User: The target is a bAvd-like domain-containing protein: MCAKVYPHQNFYAKSKQTAHDTPLFRATYKLYLAWYRHCQIIPKKDRFAIGQKTENLLLEIMTLVVAAYHTKDASRKREILFQINLKSESVKILFRLAKDVRAIEQQHYIDYESRLQEIGKMIGGWIRQTQSSSIG

The starting nanobody, numbered sequentially along its chain, is: QVQLVESGGGMVQPGGSLRLSCAASGFTFSKADMSWVRRAPGKGPEWVSDILSILSYTYYADSVKGRFTISRDNAKNTLYLQMNSLKPEDTALYYCVKEEFLAFTLLRSWGQGTQVTVSS

Co-folded model of the target and the binder:
């Protein structure tokens, strides 16, 4: 039993689905909001380096997710998803650095890494969905 | 198995207040992001508010900002929604919702809902 089905309607905030309703966008949006707030309580020196860089990467990822959602060409969509993946890996490094310099606590680092792991699964799955058999 | 049980709904005059509660079980509540979603008569579901597991950070739909406050008590496995300055437009069935990401699917577990009626 992998999932329990609840007997009621599928949820949509609006009548039409948008890029903002995708799991990848929603997960990244929540991660951005968590990081944005967390930056207000880390040391000032870390905000202008690790904090700001991480924030900018998450914003770039969200923008690229919207672009990927609206891109019909599979090859172009895959290129955008690859960029998202590289930026996600950069965020992973920055979270580890934030922990290593004690800008964030271990328990919060674990939460952030868990969120990035789920995001990584979504990116990887989306890339596979768009792949041709060619090894580029 | 995820169980979510809402309570605290009722009838209130415009300008009044209510506090909704959601008792959660069947998962590690402290690690979950939680939401309130409402469904007005004849309308589809409308997102109201989220609270994240990390730092209990909150955000709200524009229609409820400044009036509603989401909160959580991880020791009691309980989610709350404090609703102030209630308007007739807030009349709806209010659901406690747990979001999960499962591969490419956004999965939501819902409670039964609690009715809030704001009569003019």
């Amino acid at each position: 039993m992998c999932a329990k089905v609840y007997p009621h309607q599928n949820f949509y905030a609006k009548s039409k689905q948008t890029a903002h309703d995708t799991p990848l966008f929603r997960a990244t949006y929540k991660l951005y909001l968590a990081w944005y707030r967390h930056c207000q309580i880390i040391p000032k020196k870390d905000r202008f380096a690790i904090g700001q860089k991480t924030e900018n990467l998450l914003l770039e990822i969200m923008t690229l997710v919207v672009a990927a959602y609206h891109t019909k060409d599979a090859s172009r969509k895959r290129e955008i998803l690859f960029q998202i993946n590289l930026k996600s890996e950069s965020v992973k490094i920055l979270f580890r650095l934030a922990k290593d310099v004690r800008a964030i606590e271990q328990q919060h680092y674990i939460d952030y890494e868990s969120r990035l792991q789920e995001i990584g699964k979504m990116i990887g799955g989306w890339i596979r969905q768009t792949q041709s058999s060619s090894i580029g | 198995q995820v169980q979510l049980v809402e309570s605290g709904g009722g009838m209130v005059q415009p300008g009044g207040s209510l506090r909704l509660s959601c008792a959660a079980s069947g998962f590690t509540f402290s690690k979950a992001d939680m939401s309130w979603v409402r469904r007005a008569p004849g309308k589809g579901p409308e997102w109201v508010s989220d609270i994240l597991s990390i730092l209990s950070y909150t955000y709200y739909a524009d229609s409820v900002k400044g009036r509603f406050t989401i909160s959580r008590d991880n020791a009691k496995n309980t989610l709350y929604l404090q609703m102030n300055s209630l308007k007739p437009e807030d009349t709806a069935l209010y659901y406690c919702v747990k979001e999960e990401f499962l591969a490419f699917t956004l999965l939501r577990s819902w409670g039964q809902g609690t009715q809030v009626t704001v009569s003019s």

Advisor: Every structure and outcome here is a computed prediction, not an experimental measurement.

User: Does Phe104Tyr in the binder raise, lower or preserve binding?

Advisor: It is predicted to roughly preserve it. This CDR3 position rests against target Gly125 with either ring, and the added hydroxyl finds no evident partner. The starting design remains the reference, meaning the best design so far, on which each variant is built.

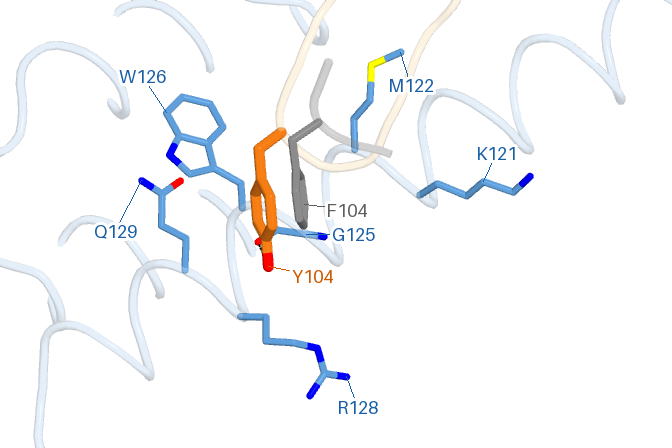
Phe104Tyr is shown with the old side chain gray, the new one orange and target residues, including Gly125 and Gln129, blue. These views use one predicted model apiece and draw its polar contacts as dashes; the text counts only contacts that most of the models share.

User: How do Tyr59Trp, Glu99Gln and Leu106Glu together change binding?

Advisor: They sharply erode predicted binding, and the variant cannot be placed reliably. In the reference, Tyr59 in CDR2 lies against target Leu33, while in CDR3 Glu99 forms salt bridges with target Arg26 and Lys30, and Leu106 grazes target Pro23 and Arg26. Losing the Glu99 charge is a plausible cause, but the replacements cannot be judged separately.

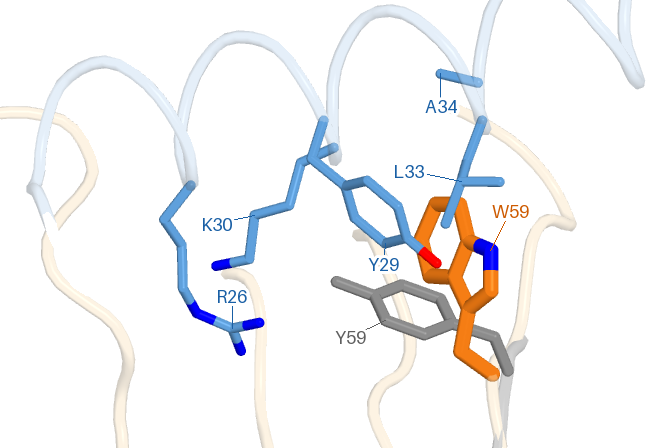
Tyr59Trp is overlaid on the reference pose near target Lys30, Leu33 and Ala34.

User: How does binding shift, if at all, with Tyr57Asn?

Advisor: It shifts far downward in the prediction. The binder's Tyr57, in CDR2, leans on target Arg37, and with asparagine no dependable pose emerges. An aromatic ring offers arginine a broad surface that a small amide probably cannot replace.

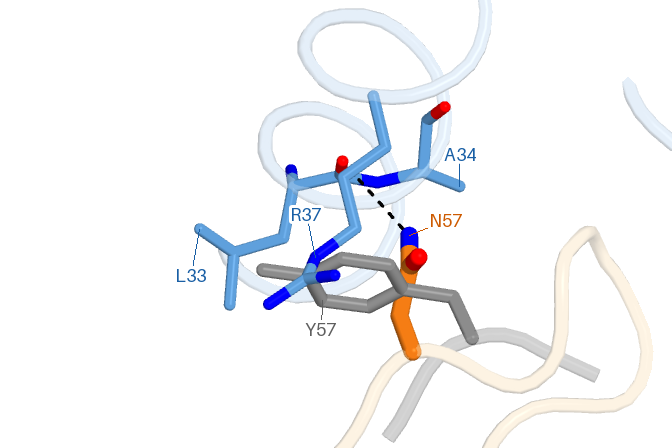
Tyr57Asn appears beside target Leu33, Ala34 and Arg37.

User: Does Arg108Phe improve affinity?

Advisor: No, predicted affinity is about steady, so the reference keeps arginine. Arg108 in CDR3 hydrogen-bonds to the backbone of target Phe11 but sits near the like charge of target Arg26. Phenylalanine gives up the bond, removes that repulsion and meets target Tyr12 in a shifted pose. These effects may cancel.

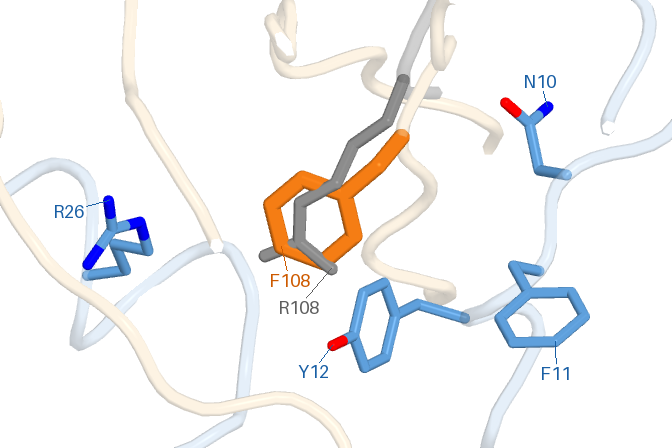
Arg108Phe is shown with target Phe11, Tyr12 and Arg26.

User: Does Glu99Asp raise, lower or preserve binding?

Advisor: It lowers predicted binding greatly, leaving no trustworthy pose. Aspartate keeps the negative charge but is one methylene shorter. This suggests that the salt bridges to target Arg26 and Lys30 depend on glutamate's reach.

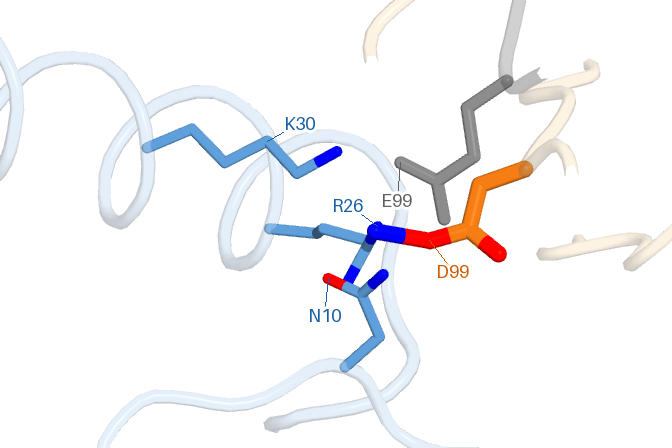
Glu99Asp is drawn with target Asn10, Arg26 and Lys30.

User: What do Tyr57Ile, Leu106Arg and Leu107Phe do to binding?

Advisor: They erode modelled binding severely, and the binder's placement becomes uncertain. Isoleucine removes the ring that lies on target Arg37, and arginine at binder position 106 could bring a like charge near target Arg26. Leu107 in CDR3 has no consistent target contact to lose. Any of these replacements may contribute.

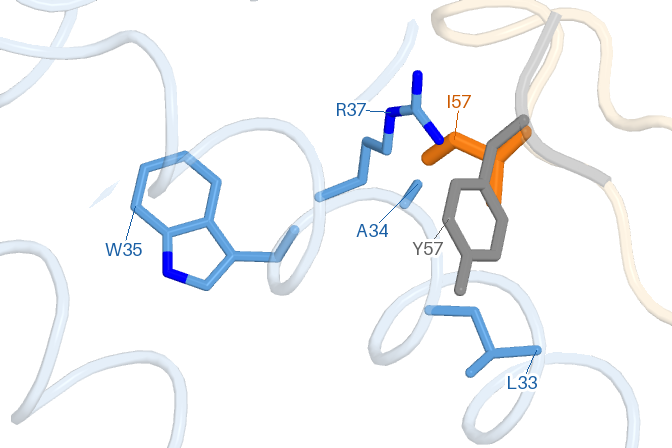
Tyr57Ile is overlaid on the reference pose beside target Leu33, Ala34 and Arg37.

User: Which way, if any, does binding shift with Phe101Leu?

Advisor: Predicted binding shifts upward, and this variant becomes the reference. Either side chain at this CDR3 position nestles against target Pro23, Arg26, Ala27 and Met122. The pose moves, bringing binder Leu106 against target Asp21 and costing binder Ser53 its hydrogen bond to target Asp111. The smaller, more flexible leucine may let the loop settle better, though its own contacts do not explain the gain.

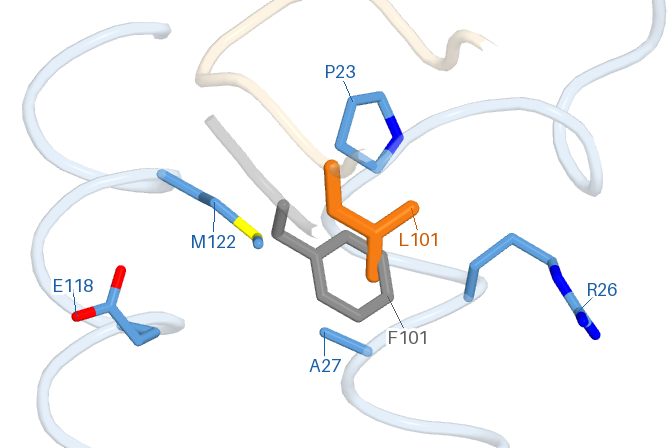
Phe101Leu is shown among target Pro23, Arg26, Ala27 and Met122.

User: Does Glu99Tyr improve affinity?

Advisor: No, predicted affinity drops steeply, with no reliable bound arrangement. A bulky, neutral ring cannot form glutamate's salt bridges to target Arg26 and Lys30. Together with the aspartate variant, this suggests that the position needs both the charge and the length.

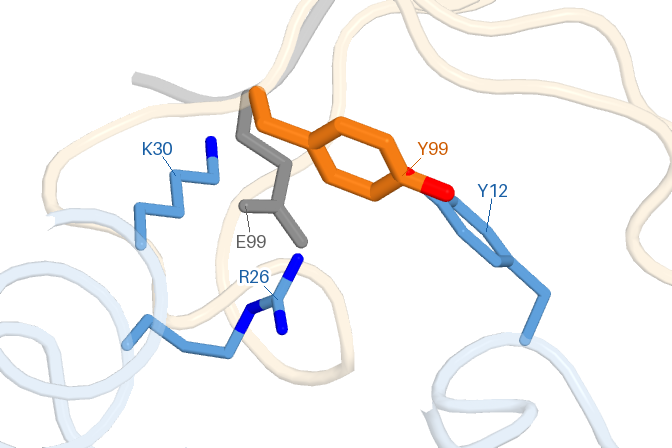
Glu99Tyr is overlaid on the reference pose near target Tyr12, Arg26 and Lys30.

User: Is binding raised, lowered or preserved by Leu106Val?

Advisor: It is predicted to rise, so Val106 joins Leu101 in the reference. Leucine touches target Asp21, Pro23 and Arg26, whereas valine keeps only Pro23. Elsewhere, binder Ile54 gains contact with target Arg115, while binder Pro45 and Leu52 part from target Tyr12 and Ala34, respectively. Branching close to the backbone may suit this loop, but the contacts give no clear reason.

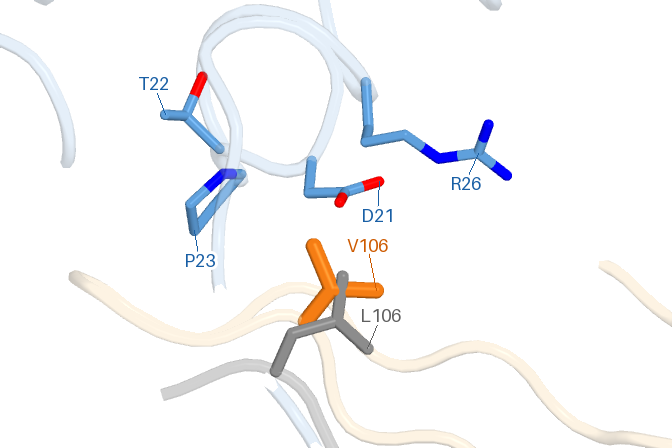
Leu106Val is shown near target Asp21, Pro23 and Arg26, with the old binder laid onto the new pose.

User: Briefly, how does Asp33Trp change binding?

Advisor: It erodes computed binding drastically, and no convincing pose remains. Asp33 in CDR1 forms salt bridges with target Lys30 and Arg115. Tryptophan removes the acid pairing with those positive charges and probably crowds the site as well.

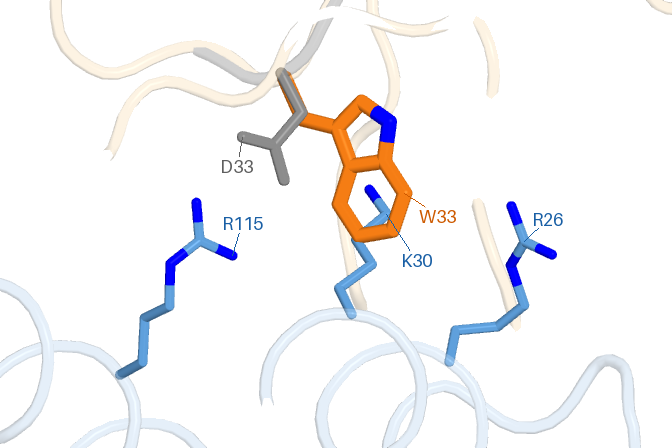
Asp33Trp is overlaid on the reference pose with target Arg26, Lys30 and Arg115.

User: How does binding shift, if at all, with Tyr59Val, Phe104Tyr and Arg108Asn?

Advisor: Predicted binding shifts downward, and the reference stands. Binder Tyr59 lies against target Leu33 and Arg37 and hydrogen-bonds to the Leu33 backbone, while valine only brushes Leu33. Binder Phe104 touches target Gly125 and Gln129, but tyrosine keeps just Gly125. Asn108 removes the like charge near target Arg26 yet scarcely reaches target His8 and Tyr12.

The pose also moves: binder Tyr57 trades target Ala34 for Leu33, and binder Thr58 loses its backbone hydrogen bond to target Arg37. The looser fit may explain the decline, though no single replacement can be blamed.

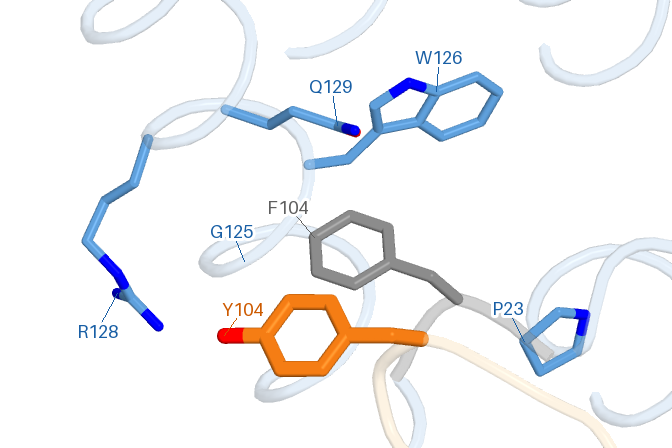
Phe104Tyr is drawn with target Gly125, Trp126 and Gln129.

User: Does Tyr57Phe improve affinity?

Advisor: No, computed affinity is essentially steady, and the reference keeps tyrosine. Both rings lie against target Ala34, Arg37 and His38. Binder Leu52 regains target Ala34, and binder Ser53 its hydrogen bond to target Asp111, without a net benefit. Set beside Tyr57Asn, this suggests that the ring matters more than its hydroxyl.

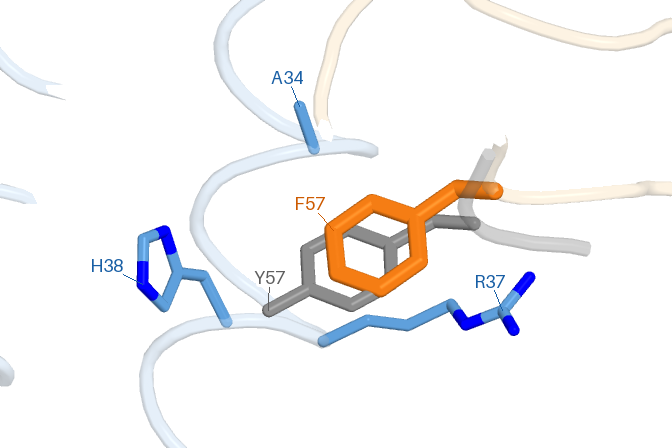
Tyr57Phe appears with target Ala34, Arg37 and His38.

User: Do Asp33Glu, Leu107Met and Ser109Thr raise, lower or preserve binding?

Advisor: They lower predicted binding greatly, and the pose is unreliable. The CDR3 residues Leu107 and Ser109 have no lasting contact with the target, whereas Asp33 pairs with target Lys30 and Arg115. That makes Asp33Glu a suspect, although this variant does not isolate it.

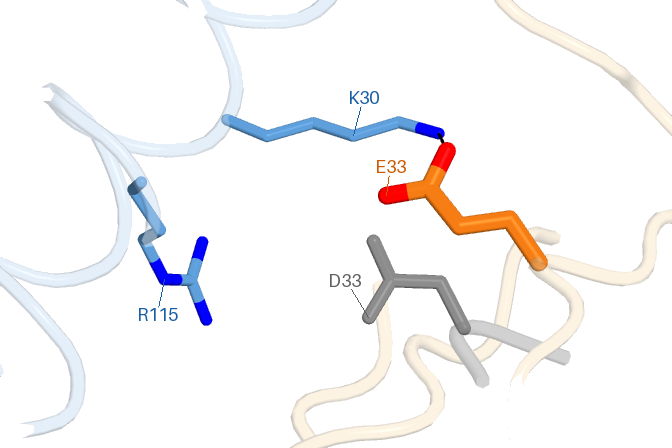
Asp33Glu is shown beside target Lys30 and Arg115.

User: How does Asp33Glu alone change binding?

Advisor: It erodes predicted binding severely, again without a dependable pose, so this replacement suffices for a large loss. The charge is unchanged, which suggests that the longer side chain fits poorly between target Lys30 and Arg115.

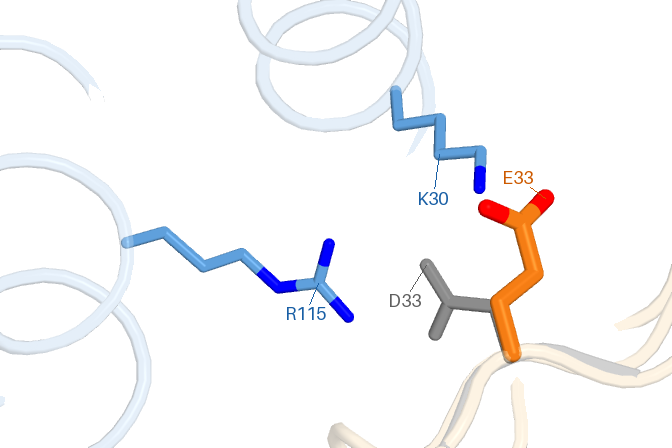
Asp33Glu is overlaid on the reference pose near target Lys30 and Arg115.

User: Does binding shift with Ala103Leu, and which way?

Advisor: It shifts upward in the prediction, and Leu103 enters the reference alongside Leu101 and Val106. Alanine at this CDR3 position hardly reaches target Pro23 and Met122, while leucine settles against target Lys121. The hydrocarbon stretch of a lysine side chain can support nonpolar packing, which probably accounts for the gain.

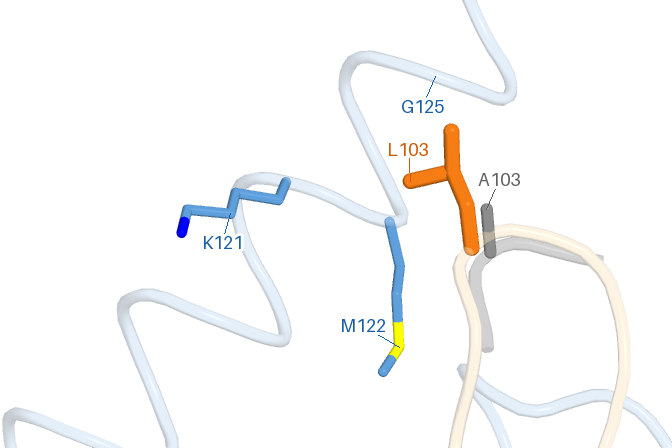
Ala103Leu is drawn with target Lys121, Met122 and Gly125.

User: On this reference, does Asp33Glu improve affinity?

Advisor: No, predicted affinity drops, though less drastically than before, and aspartate stays. Glutamate keeps the salt bridge to target Arg115 but loses the one to Lys30. In the shifted pose, binder Leu52 moves from target Lys30 to Leu33 and Ala34, binder Ile54 trades target Arg115 for His108, and binder Tyr57 leaves target Ala34. The extra length seems to disturb the neighboring CDR2 contacts too.

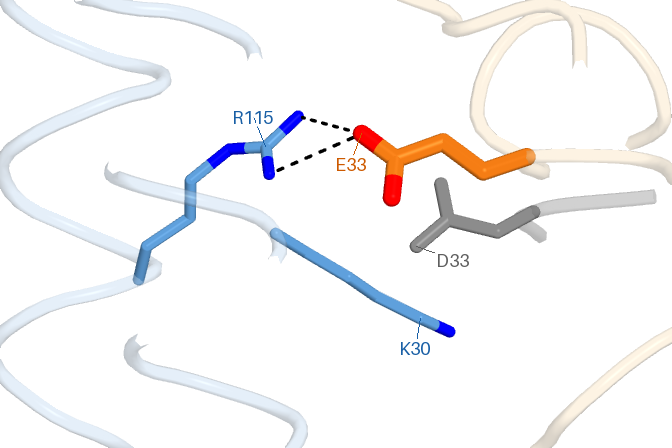
Asp33Glu appears with target Lys30 and Arg115.

User: Do Leu55Ile, Tyr59Asn and Val106Ile raise, lower or preserve binding?

Advisor: They raise predicted binding, and all three are carried into the reference. In CDR2, Ile55 keeps target His38 and exchanges target His108 for Ala34, while Asn59 gives up tyrosine's contacts with target Leu33 and Arg37. In CDR3, Ile106 extends beyond target Pro23 to Asp21, Thr22 and Arg26.

Elsewhere, binder Leu101 picks up target Met122, and binder Tyr57 gains target Leu33 while losing Ala34 and His38, including a hydrogen bond to the His38 backbone. Isoleucine at 106 may combine valine's branching with more reach, but the credit belongs to the whole set.

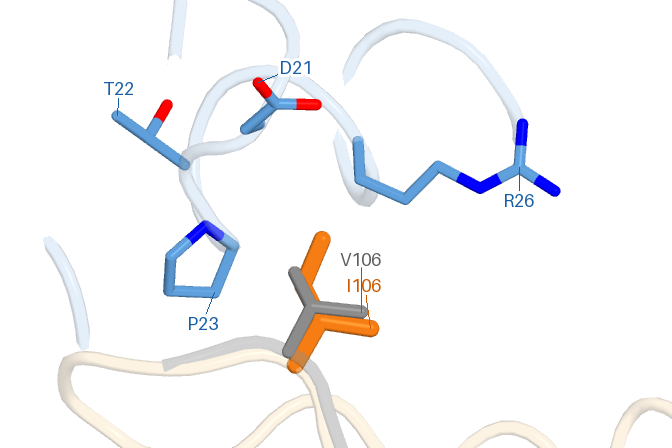
Val106Ile is shown with target Asp21, Thr22, Pro23 and Arg26.

User: Which design is best overall?

Advisor: The current reference, which is predicted to bind far better than the start. It carries Leu55Ile, Tyr59Asn, Phe101Leu, Ala103Leu and Leu106Ile.

Its sequence is: QVQLVESGGGMVQPGGSLRLSCAASGFTFSKADMSWVRRAPGKGPEWVSDILSIISYTNYADSVKGRFTISRDNAKNTLYLQMNSLKPEDTALYYCVKEELLLFTILRSWGQGTQVTVSS

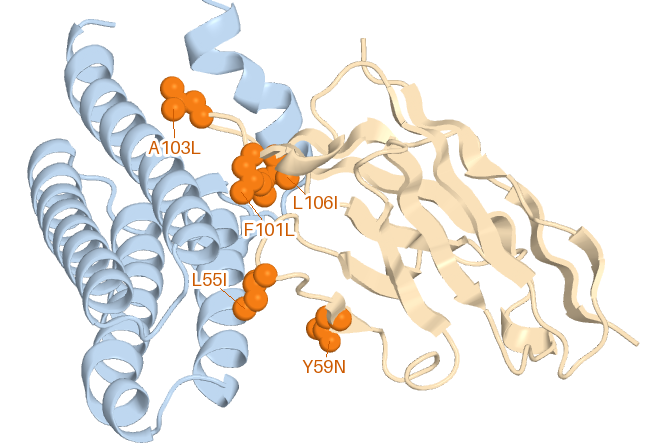
The whole final complex is shown with the target pale blue, the binder pale orange and side chains that differ from the start as orange spheres.

User: What does this target want from a binder?

Advisor: The predictions favor precisely sized acids facing the positive charges of this mostly helical site. Binder Asp33 pairs with target Lys30 and Arg115, and binder Glu99 with target Arg26 and Lys30. Binder Asp50 also pairs with Arg26, though no variant tests it.

Around these, they favor an aromatic ring at binder position 57 against target Arg37, and medium-sized aliphatic side chains in CDR3: Leu101 on target Arg26, Ala27 and Met122, Leu103 on target Lys121 and Gly125, and valine or isoleucine at 106 by target Pro23. Ile106, like Ile55 and Asn59, is supported only in combination. The binder's positions 104 and 108 look more tolerant, accepting tyrosine and phenylalanine, respectively, as single replacements.

The predictions disfavor lengthening Asp33, shortening Glu99, replacing either with a bulky neutral residue, or removing the ring at 57. At those acidic positions, keeping the charge is not enough; the side chain's length appears to matter as well.